The binder covers a face of β-strands on a YCII-related domain-containing protein from Tremellales, where aromatic and aliphatic side chains are bordered by charged residues and loops. All structures and outcomes here are predictions from modeled complexes, not measurements.

Target sequence: MAARQASKLFYAYLPDANNVLARRYEVRPTHLKRAEDDKKAGILEFGRGYLPPANSPLWTSADLPPGAKPIAGSLMIFRMNTIEEVWARIKDDVYWTEGIWDKEKGDVKEFI

Starting minibinder, 74 residues: DEDEDEDEGEEVEVELKDKNGNVLGVIIIPKSETSPELIKIAKRVSKSPNYEDPQMQQIMEDFAEAVEEAAKRR

The predicted pose of the binder on its target:
């Protein structure tokens, strides 16, 4: 593993596109495996899907697997050197390439 | 991270809000996911307000508060 250098922190707010819930759950194992690998590599400090607001129609979607909660997007915290690297990683994620994350709504900011 | 199934331990909820206070979503932070690194990040957020993006700063402050609260529940 590469030594952790004085690298920067970025937060990513990545809302889902419309009507993607079934597809998100279909590809979720691939996304989670990549996230697990990134945590081991020290480049992902936090990653989790967020629930929609209580009044969202997603809570009663027929696309929910039994026992699953609806998801409206992701919140991720990356430890990397540049914002360009963060965007490259986001765009390489199956949630990006399969159109789960809305490509017009994501926001990434360096904090500190 | 591992599969995101329901955690049997304690967890904390944080609302993600836009600049007008509308709830955009809810993130759930299980106590088991409050690593020392995540706690350090939460403390940095608390010490370094980001005046350039007030909406994202609010999200991160709420997140950081939730991380610290989840970490205290042992």
């Amino acid at each position: 593993m590469a030594a952790r250098q004085a690298s920067k922190l970025f937060y990513a707010y990545l809302p889902d596109a419309n009507n993607v819930l079934a597809r998100r759950y279909e590809v979720r194992p691939t996304h989670l495996k990549r996230a697990e690998d990134d945590k081991k590599a020290g480049i992902l400090e936090f990653g989790r899907g967020y629930l929609p607001p209580a009044n969202s129609p997603l809570w009663t979607s027929a696309d929910l697997p039994p026992g699953a909660k609806p998801i409206a997007g992701s919140l991720m915290i990356f430890r990397m050197n540049t914002i360009e690297e963060v965007w490259a990683r986001i765009k390489d994620d199956v949630y990006w390439t399969e159109g789960i994350w809305d490509k017009e709504k994501g926001d990434v900011k360096e904090f500190i | 991270d591992e599969d995101e199934d329901e955690d049997e331990g304690e967890e904390v909820e944080v609302e993600l809000k836009d600049k007008n206070g509308n709830v955009l979503g809810v993130i759930i932070i299980p106590k088991s996911e409050t690593s020392p690194e995540l706690i350090k990040i939460a403390k940095r957020v608390s010490k370094s307000p980001n005046y350039e993006d007030p909406q994202m700063q609010q999200i991160m402050e709420d997140f950081a508060e939730a991380v610290e609260e989840a970490a205290k529940r042992r």

At the start, the binder's strand 2 runs along the target, with V26 and I28 making backbone hydrogen bonds to target L51 and R48. Helix 1 lays L38, I41, R44 and V45 over a patch including target L9, F46 and F111, while helix 2 brings M56, M60 and F63 against a stretch including target Y11, L75 and I77. Every mutation below is in the binder, and each variant is built on and compared with the best design so far.

## Variant 1: F63Q

F63Q is predicted to diminish binding sharply. In helix 2, the binder's F63 rests against target F46, L75 and I77, an entirely nonpolar cluster. With glutamine there, the binder cannot be placed reliably on the target, so there are no new contacts to interpret. A polar amide is probably a poor substitute for an aromatic ring in these surroundings. F63 stays.

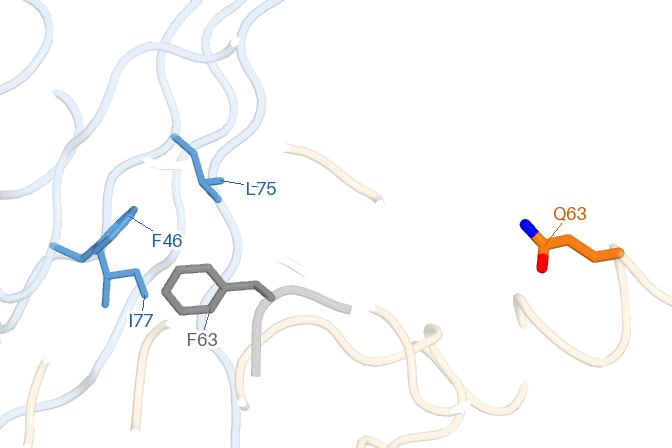
F63Q laid onto the earlier design's pose, with the old side chain in gray, the new one in orange and target F46, L75 and I77 in blue. Throughout, dashed lines are the polar contacts of just the one model drawn; the text follows the consensus of the predictions, so the two can differ.

## Variant 2: L38K/R44V

Predicted binding is weaker with L38K/R44V. In helix 1, leucine 38 lies against target F46, whereas lysine only grazes target E45. Valine 44 keeps the arginine's contact with target L9 but loses I112. Binder I41 and F63 also slip off target L9 and L75, respectively. Lost nonpolar packing may outweigh any relief from removing a positive charge near target R79, although neither mutation can be blamed alone. Both are dropped.

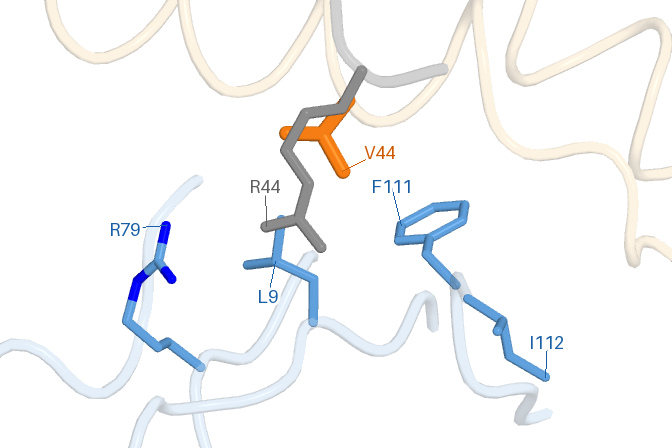
R44V beside target L9, R79, F111 and I112.

## Variant 3: E37R

E37R is predicted to boost binding. The original glutamate in helix 1 sits just within reach of target E45, acid beside acid. Arginine reverses the charge and forms a salt bridge with it. The new positive charge also lies near target R79, but the favorable pairing apparently outweighs that cost. This becomes the best design so far.

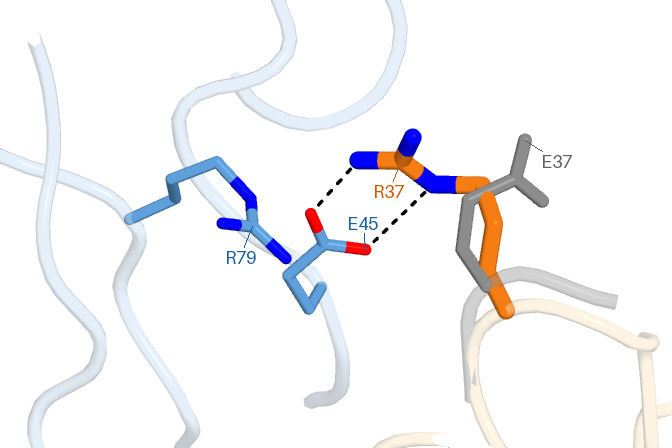
E37R with target E45 and R79.

## Variant 4: D1S/I27L

With D1S/I27L, predicted binding is stronger. At the binder's N-terminus, aspartate has no stable partner, and serine only brushes target R28. In strand 2, isoleucine 27 touches target F46 and R48, while leucine retains only F46. Leucine's different branching might fit better, but the contacts do not explain the gain or show which mutation supplies it. Both are carried forward.

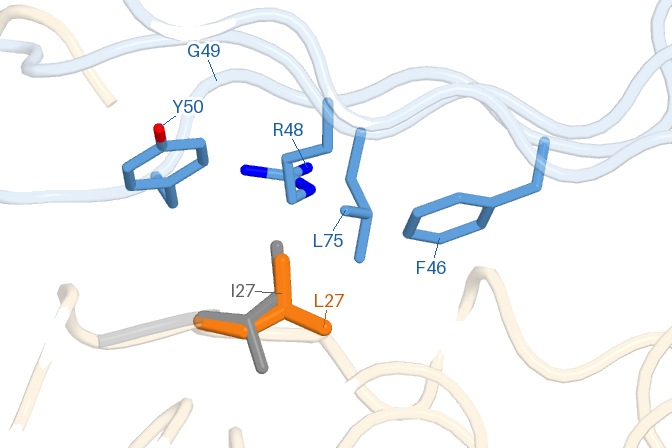
I27L among target F46, R48, Y50 and L75.

## Variant 5: R44V/M56K

R44V/M56K makes predicted binding much weaker. Binder M56, in helix 2, lies across target Y11, D107, V108 and K109, whereas lysine meets Y13 and D107. Valine 44 touches target F111 but cannot make arginine's hydrogen bond to the backbone of target I112. The salt bridge from binder D53 to target K109 also disappears. Putting a charge into methionine's partly aromatic site, near K109, plausibly contributes to the loss. Neither mutation is kept.

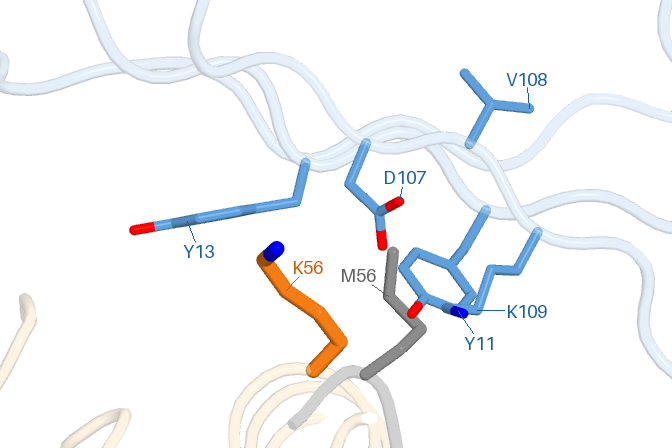
M56K with target Y11, Y13, D107, V108 and K109.

## Variant 6: E2K/L24Y

The pair E2K/L24Y is predicted to diminish binding. Binder E2, in the acidic N-terminal loop, forms a salt bridge with target R28, and lysine finds no lasting replacement. In strand 2, tyrosine 24 settles against target Y13 and Y50, which leucine only skims, but binder F63 loses target L75. The added aromatic contact seems insufficient to offset the losses, and the pair is discarded.

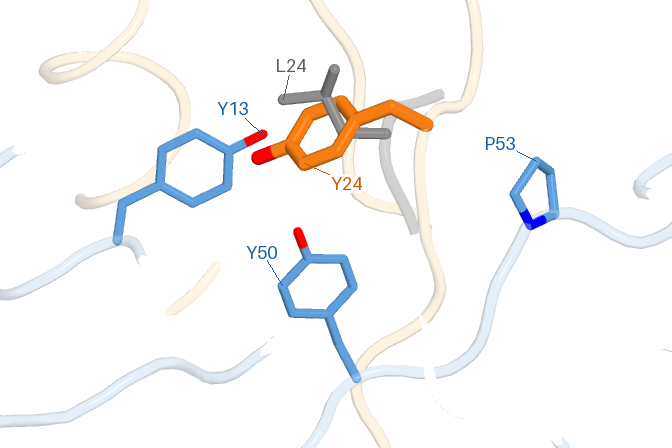
L24Y near target Y13, Y50 and P53.

## Variant 7: R44E

On its own, R44E gives weaker predicted binding. The binder's arginine hydrogen-bonds to the backbone of I112, the last residue of the target sequence. Glutamate still touches I112 but loses that bond, as expected when a side chain that donates hydrogen bonds gives way to one that accepts them. This suggests that contact alone is not enough here, and R44 remains.

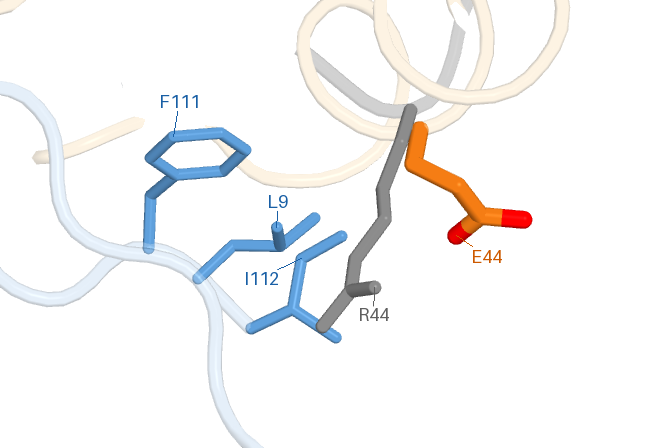
R44E alongside target L9, F111 and I112.

## Variant 8: R44Y/I59L

Predicted binding is weaker for R44Y/I59L. Tyrosine 44 leans on target L9 and I112 without arginine's backbone hydrogen bond. In helix 2, isoleucine 59 contacts target Y11 and Y13, while leucine meets target L75 instead. Binder D53 also loses its salt bridge to target K109. The result fits a preference for arginine at 44, but leaving the target's tyrosines could matter as much. Both mutations are set aside.

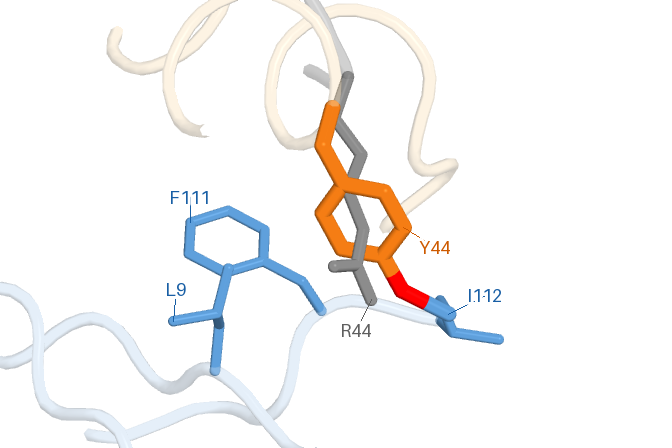
R44Y next to target L9, F111 and I112.

## Variant 9: R37D/V45M

Together, R37D/V45M are predicted to diminish binding. Aspartate 37 gives up the salt bridge to target E45 and has no consistent contact. Further along helix 1, methionine 45 keeps valine's contact with target F111 and extends to target Y11. Given the result for E37R, returning an acid to position 37 is the likelier cause, leaving methionine's own effect unresolved. Neither is retained.

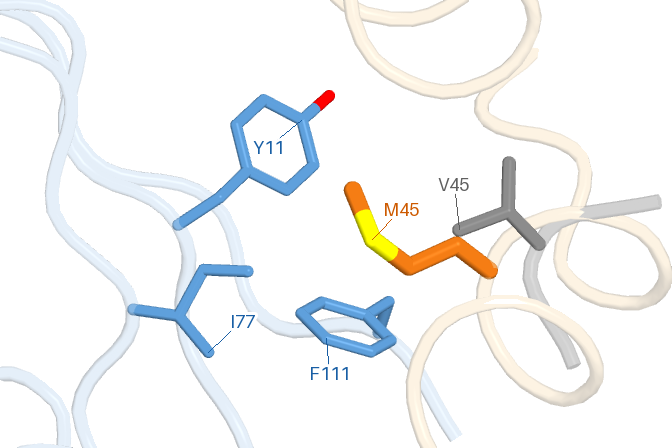
V45M with target Y11, I77 and F111.

## Variant 10: L38H/I41P

L38H/I41P leaves predicted binding far weaker. Before the change, binder L38 covers target F46, and binder I41 sits against target L9, E45 and F111. Afterward, the complex has no dependable modeled arrangement. Histidine is more polar than leucine, and proline lacks the backbone NH that helical hydrogen bonding uses, so both the nonpolar face and the shape of helix 1 may suffer. The variant is dropped.

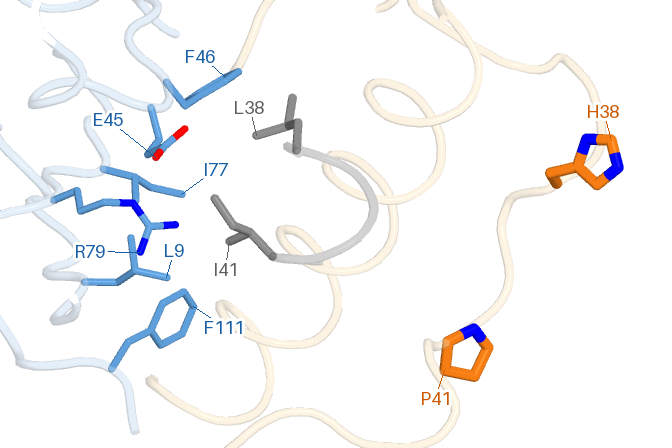
L38H/I41P laid onto the earlier design's pose, with target L9, E45, F46, I77, R79 and F111.

## Variant 11: G25Y/I41N

G25Y/I41N is predicted to diminish binding greatly. In strand 2, tyrosine 25 reaches target Y13, Y50 and A72, where glycine makes only glancing contact around Y50. Asparagine 41 keeps target L9 and hydrogen-bonds to target R79, but no longer rests on E45 or F111. The salt bridge between binder D53 and target K109 goes too. A polar residue on the helix's nonpolar face, a bulky ring shifting the strand, or both could be responsible. Neither is carried forward.

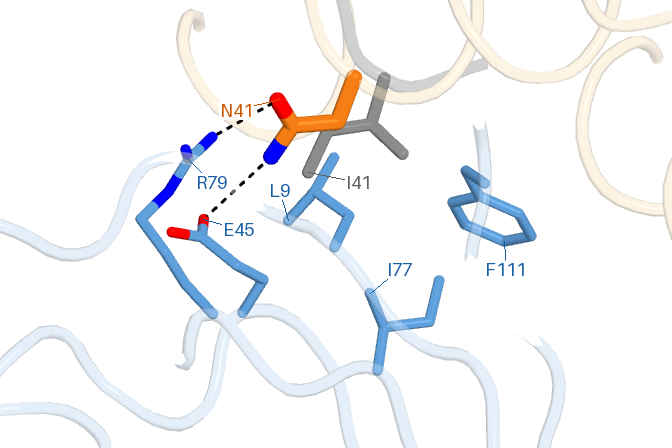
I41N among target L9, E45, I77, R79 and F111.

## Variant 12: M56I

Predicted binding is weaker after M56I. Isoleucine holds on to target Y11 but loses methionine's contacts with target D107, V108 and K109. Binder D53 and I41 also part from target K109 and F111, respectively. Since both side chains are hydrophobic, shape is the likely issue: a shorter, β-branched residue seems unable to span the site as flexible methionine does. M56 stays.

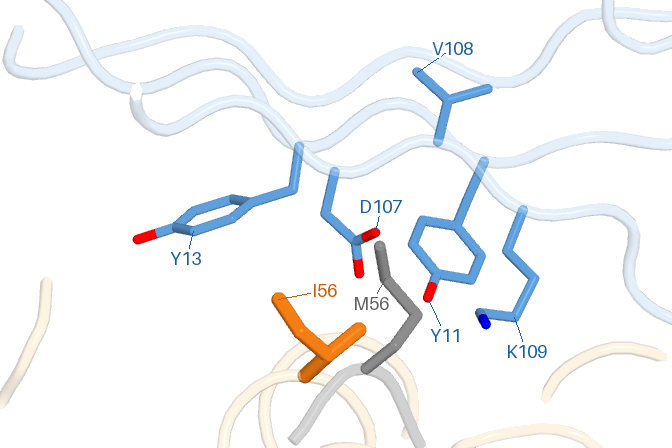
M56I beside target Y11, Y13, D107, V108 and K109.

## Variant 13: G25A/D53N

G25A/D53N is predicted to boost binding. Alanine 25 sets its methyl group against target Y50, which gains contact with binder L27 while losing binder L16. In the loop before helix 2, asparagine 53 still touches target K109, giving up the salt bridge but also removing a negative charge near target D107. Snugger strand packing, reduced repulsion or both may account for the gain. This is now the best design so far.

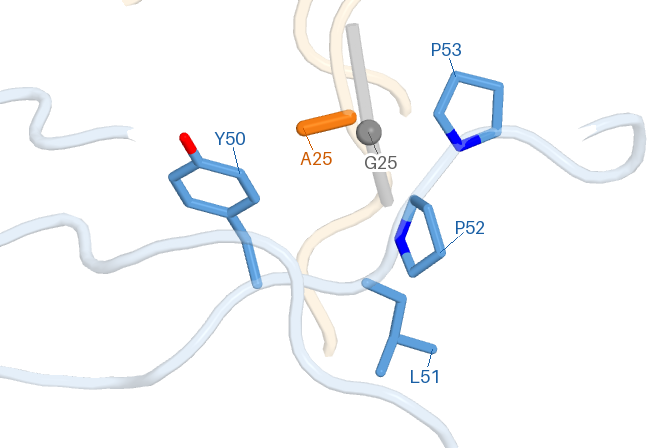
G25A with target Y50, L51, P52 and P53.

## Variant 14: I28L/S48N

For I28L/S48N, predicted binding is weaker. Leucine 28 preserves strand 2's backbone hydrogen bond to target R48 and its contact with L51, and adds target K69. Asparagine 48 reaches target I112 from a loop where serine has no regular partner. However, binder M56 trades target K109 and F111 for Y13, and binder N53 shifts from target K109 to D107. A similar shift need not always be costly, so the contacts leave the cause unclear. The pair is not kept.

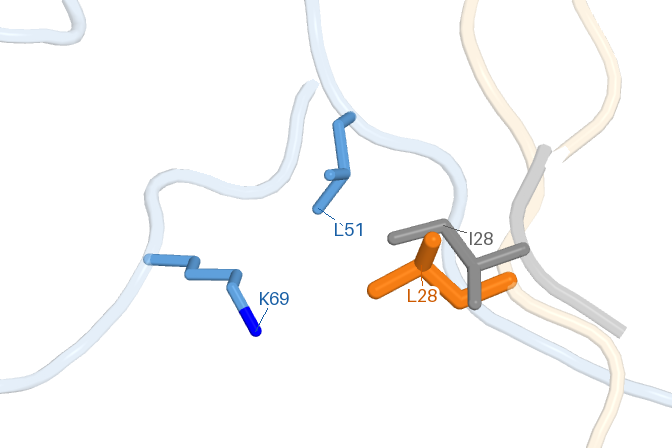
I28L near target L51 and K69.

## Variant 15: S48N/Y51F

S48N/Y51F leaves predicted binding essentially unchanged. Neither serine nor asparagine at 48 engages the target steadily here. In the same loop, phenylalanine 51 meets target Y11 and F111, which tyrosine does not, while binder M56 and N53 shift much as in the previous variant. Gains and losses may simply balance. The best design so far stays as it is.

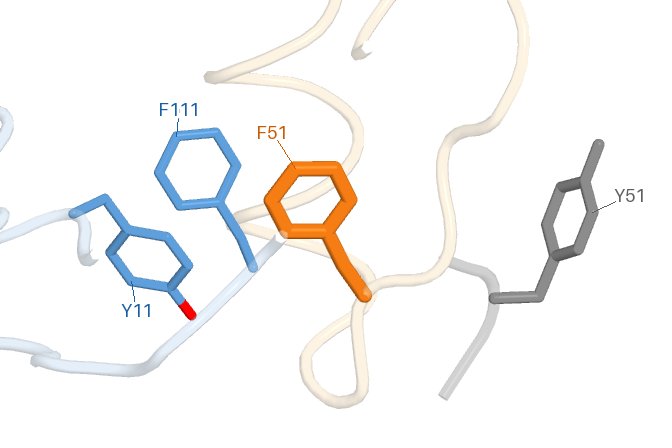
Y51F with target Y11 and F111, the old binder laid onto the new pose.

## Variant 16: V26I/V45I

Predicted binding is about the same with V26I/V45I. Isoleucine 26 retains the backbone-to-backbone hydrogen bond with target L51 and adds packing against it, while isoleucine 45 touches target F111 just as valine does. Both sites appear to tolerate a slightly larger β-branched residue, with no clear benefit from the pair, so the valines remain.

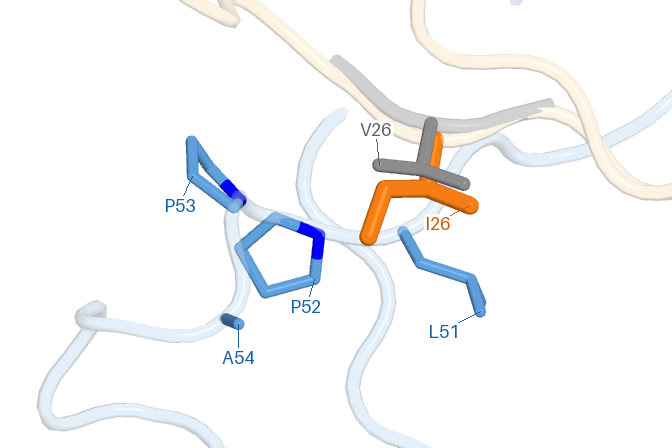
V26I alongside target L51, P52, P53 and A54.

## What this target wants from a binder

The best design overall is variant 13, which carries D1S/G25A/I27L/E37R/D53N and has much stronger predicted binding than the start.

Final sequence: SEDEDEDEGEEVEVELKDKNGNVLAVLIIPKSETSPRLIKIAKRVSKSPNYENPQMQQIMEDFAEAVEEAAKRR

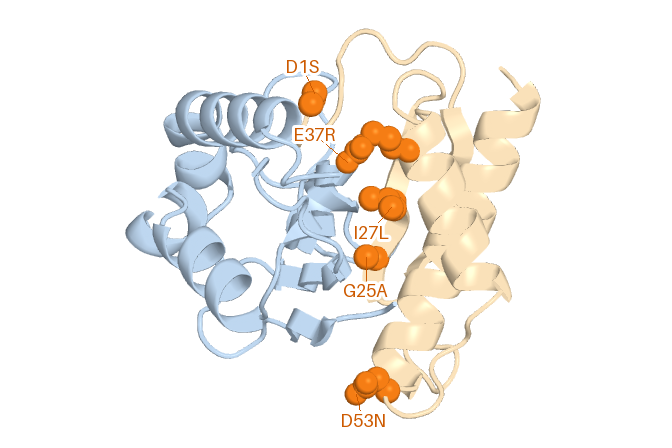
The whole final complex, with the target in pale blue, the binder in pale orange and the side chains that differ from the start as orange spheres.

The predictions favor a hydrophobic center supplied by both helices: aromatic F63 against target F46, L75 and I77; aliphatic L38, I41 and V45 across target F46, L9 and F111; and I59, M60 and a long, flexible M56 around target Y11. Beside it, strand 2 holds target L51 and R48 through backbone hydrogen bonds from V26 and I28, with small A25 and nonpolar L27 against target Y50.

At the rim, they favor arginine at binder position 37 for target E45, and at 44 for target I112. Neutral N53 suits the mixed charges of target D107 and K109, although it, S1, A25 and L27 all arrived in pairs and have no individually established benefit.

The predictions argue against glutamine at 63, isoleucine at 56 and acids at 37 or 44. Paired mutations also warn against polar or charged residues at 38, 41 and 56, and proline within helix 1. Extra contacts at the edges generally do not make up for disturbing these positions.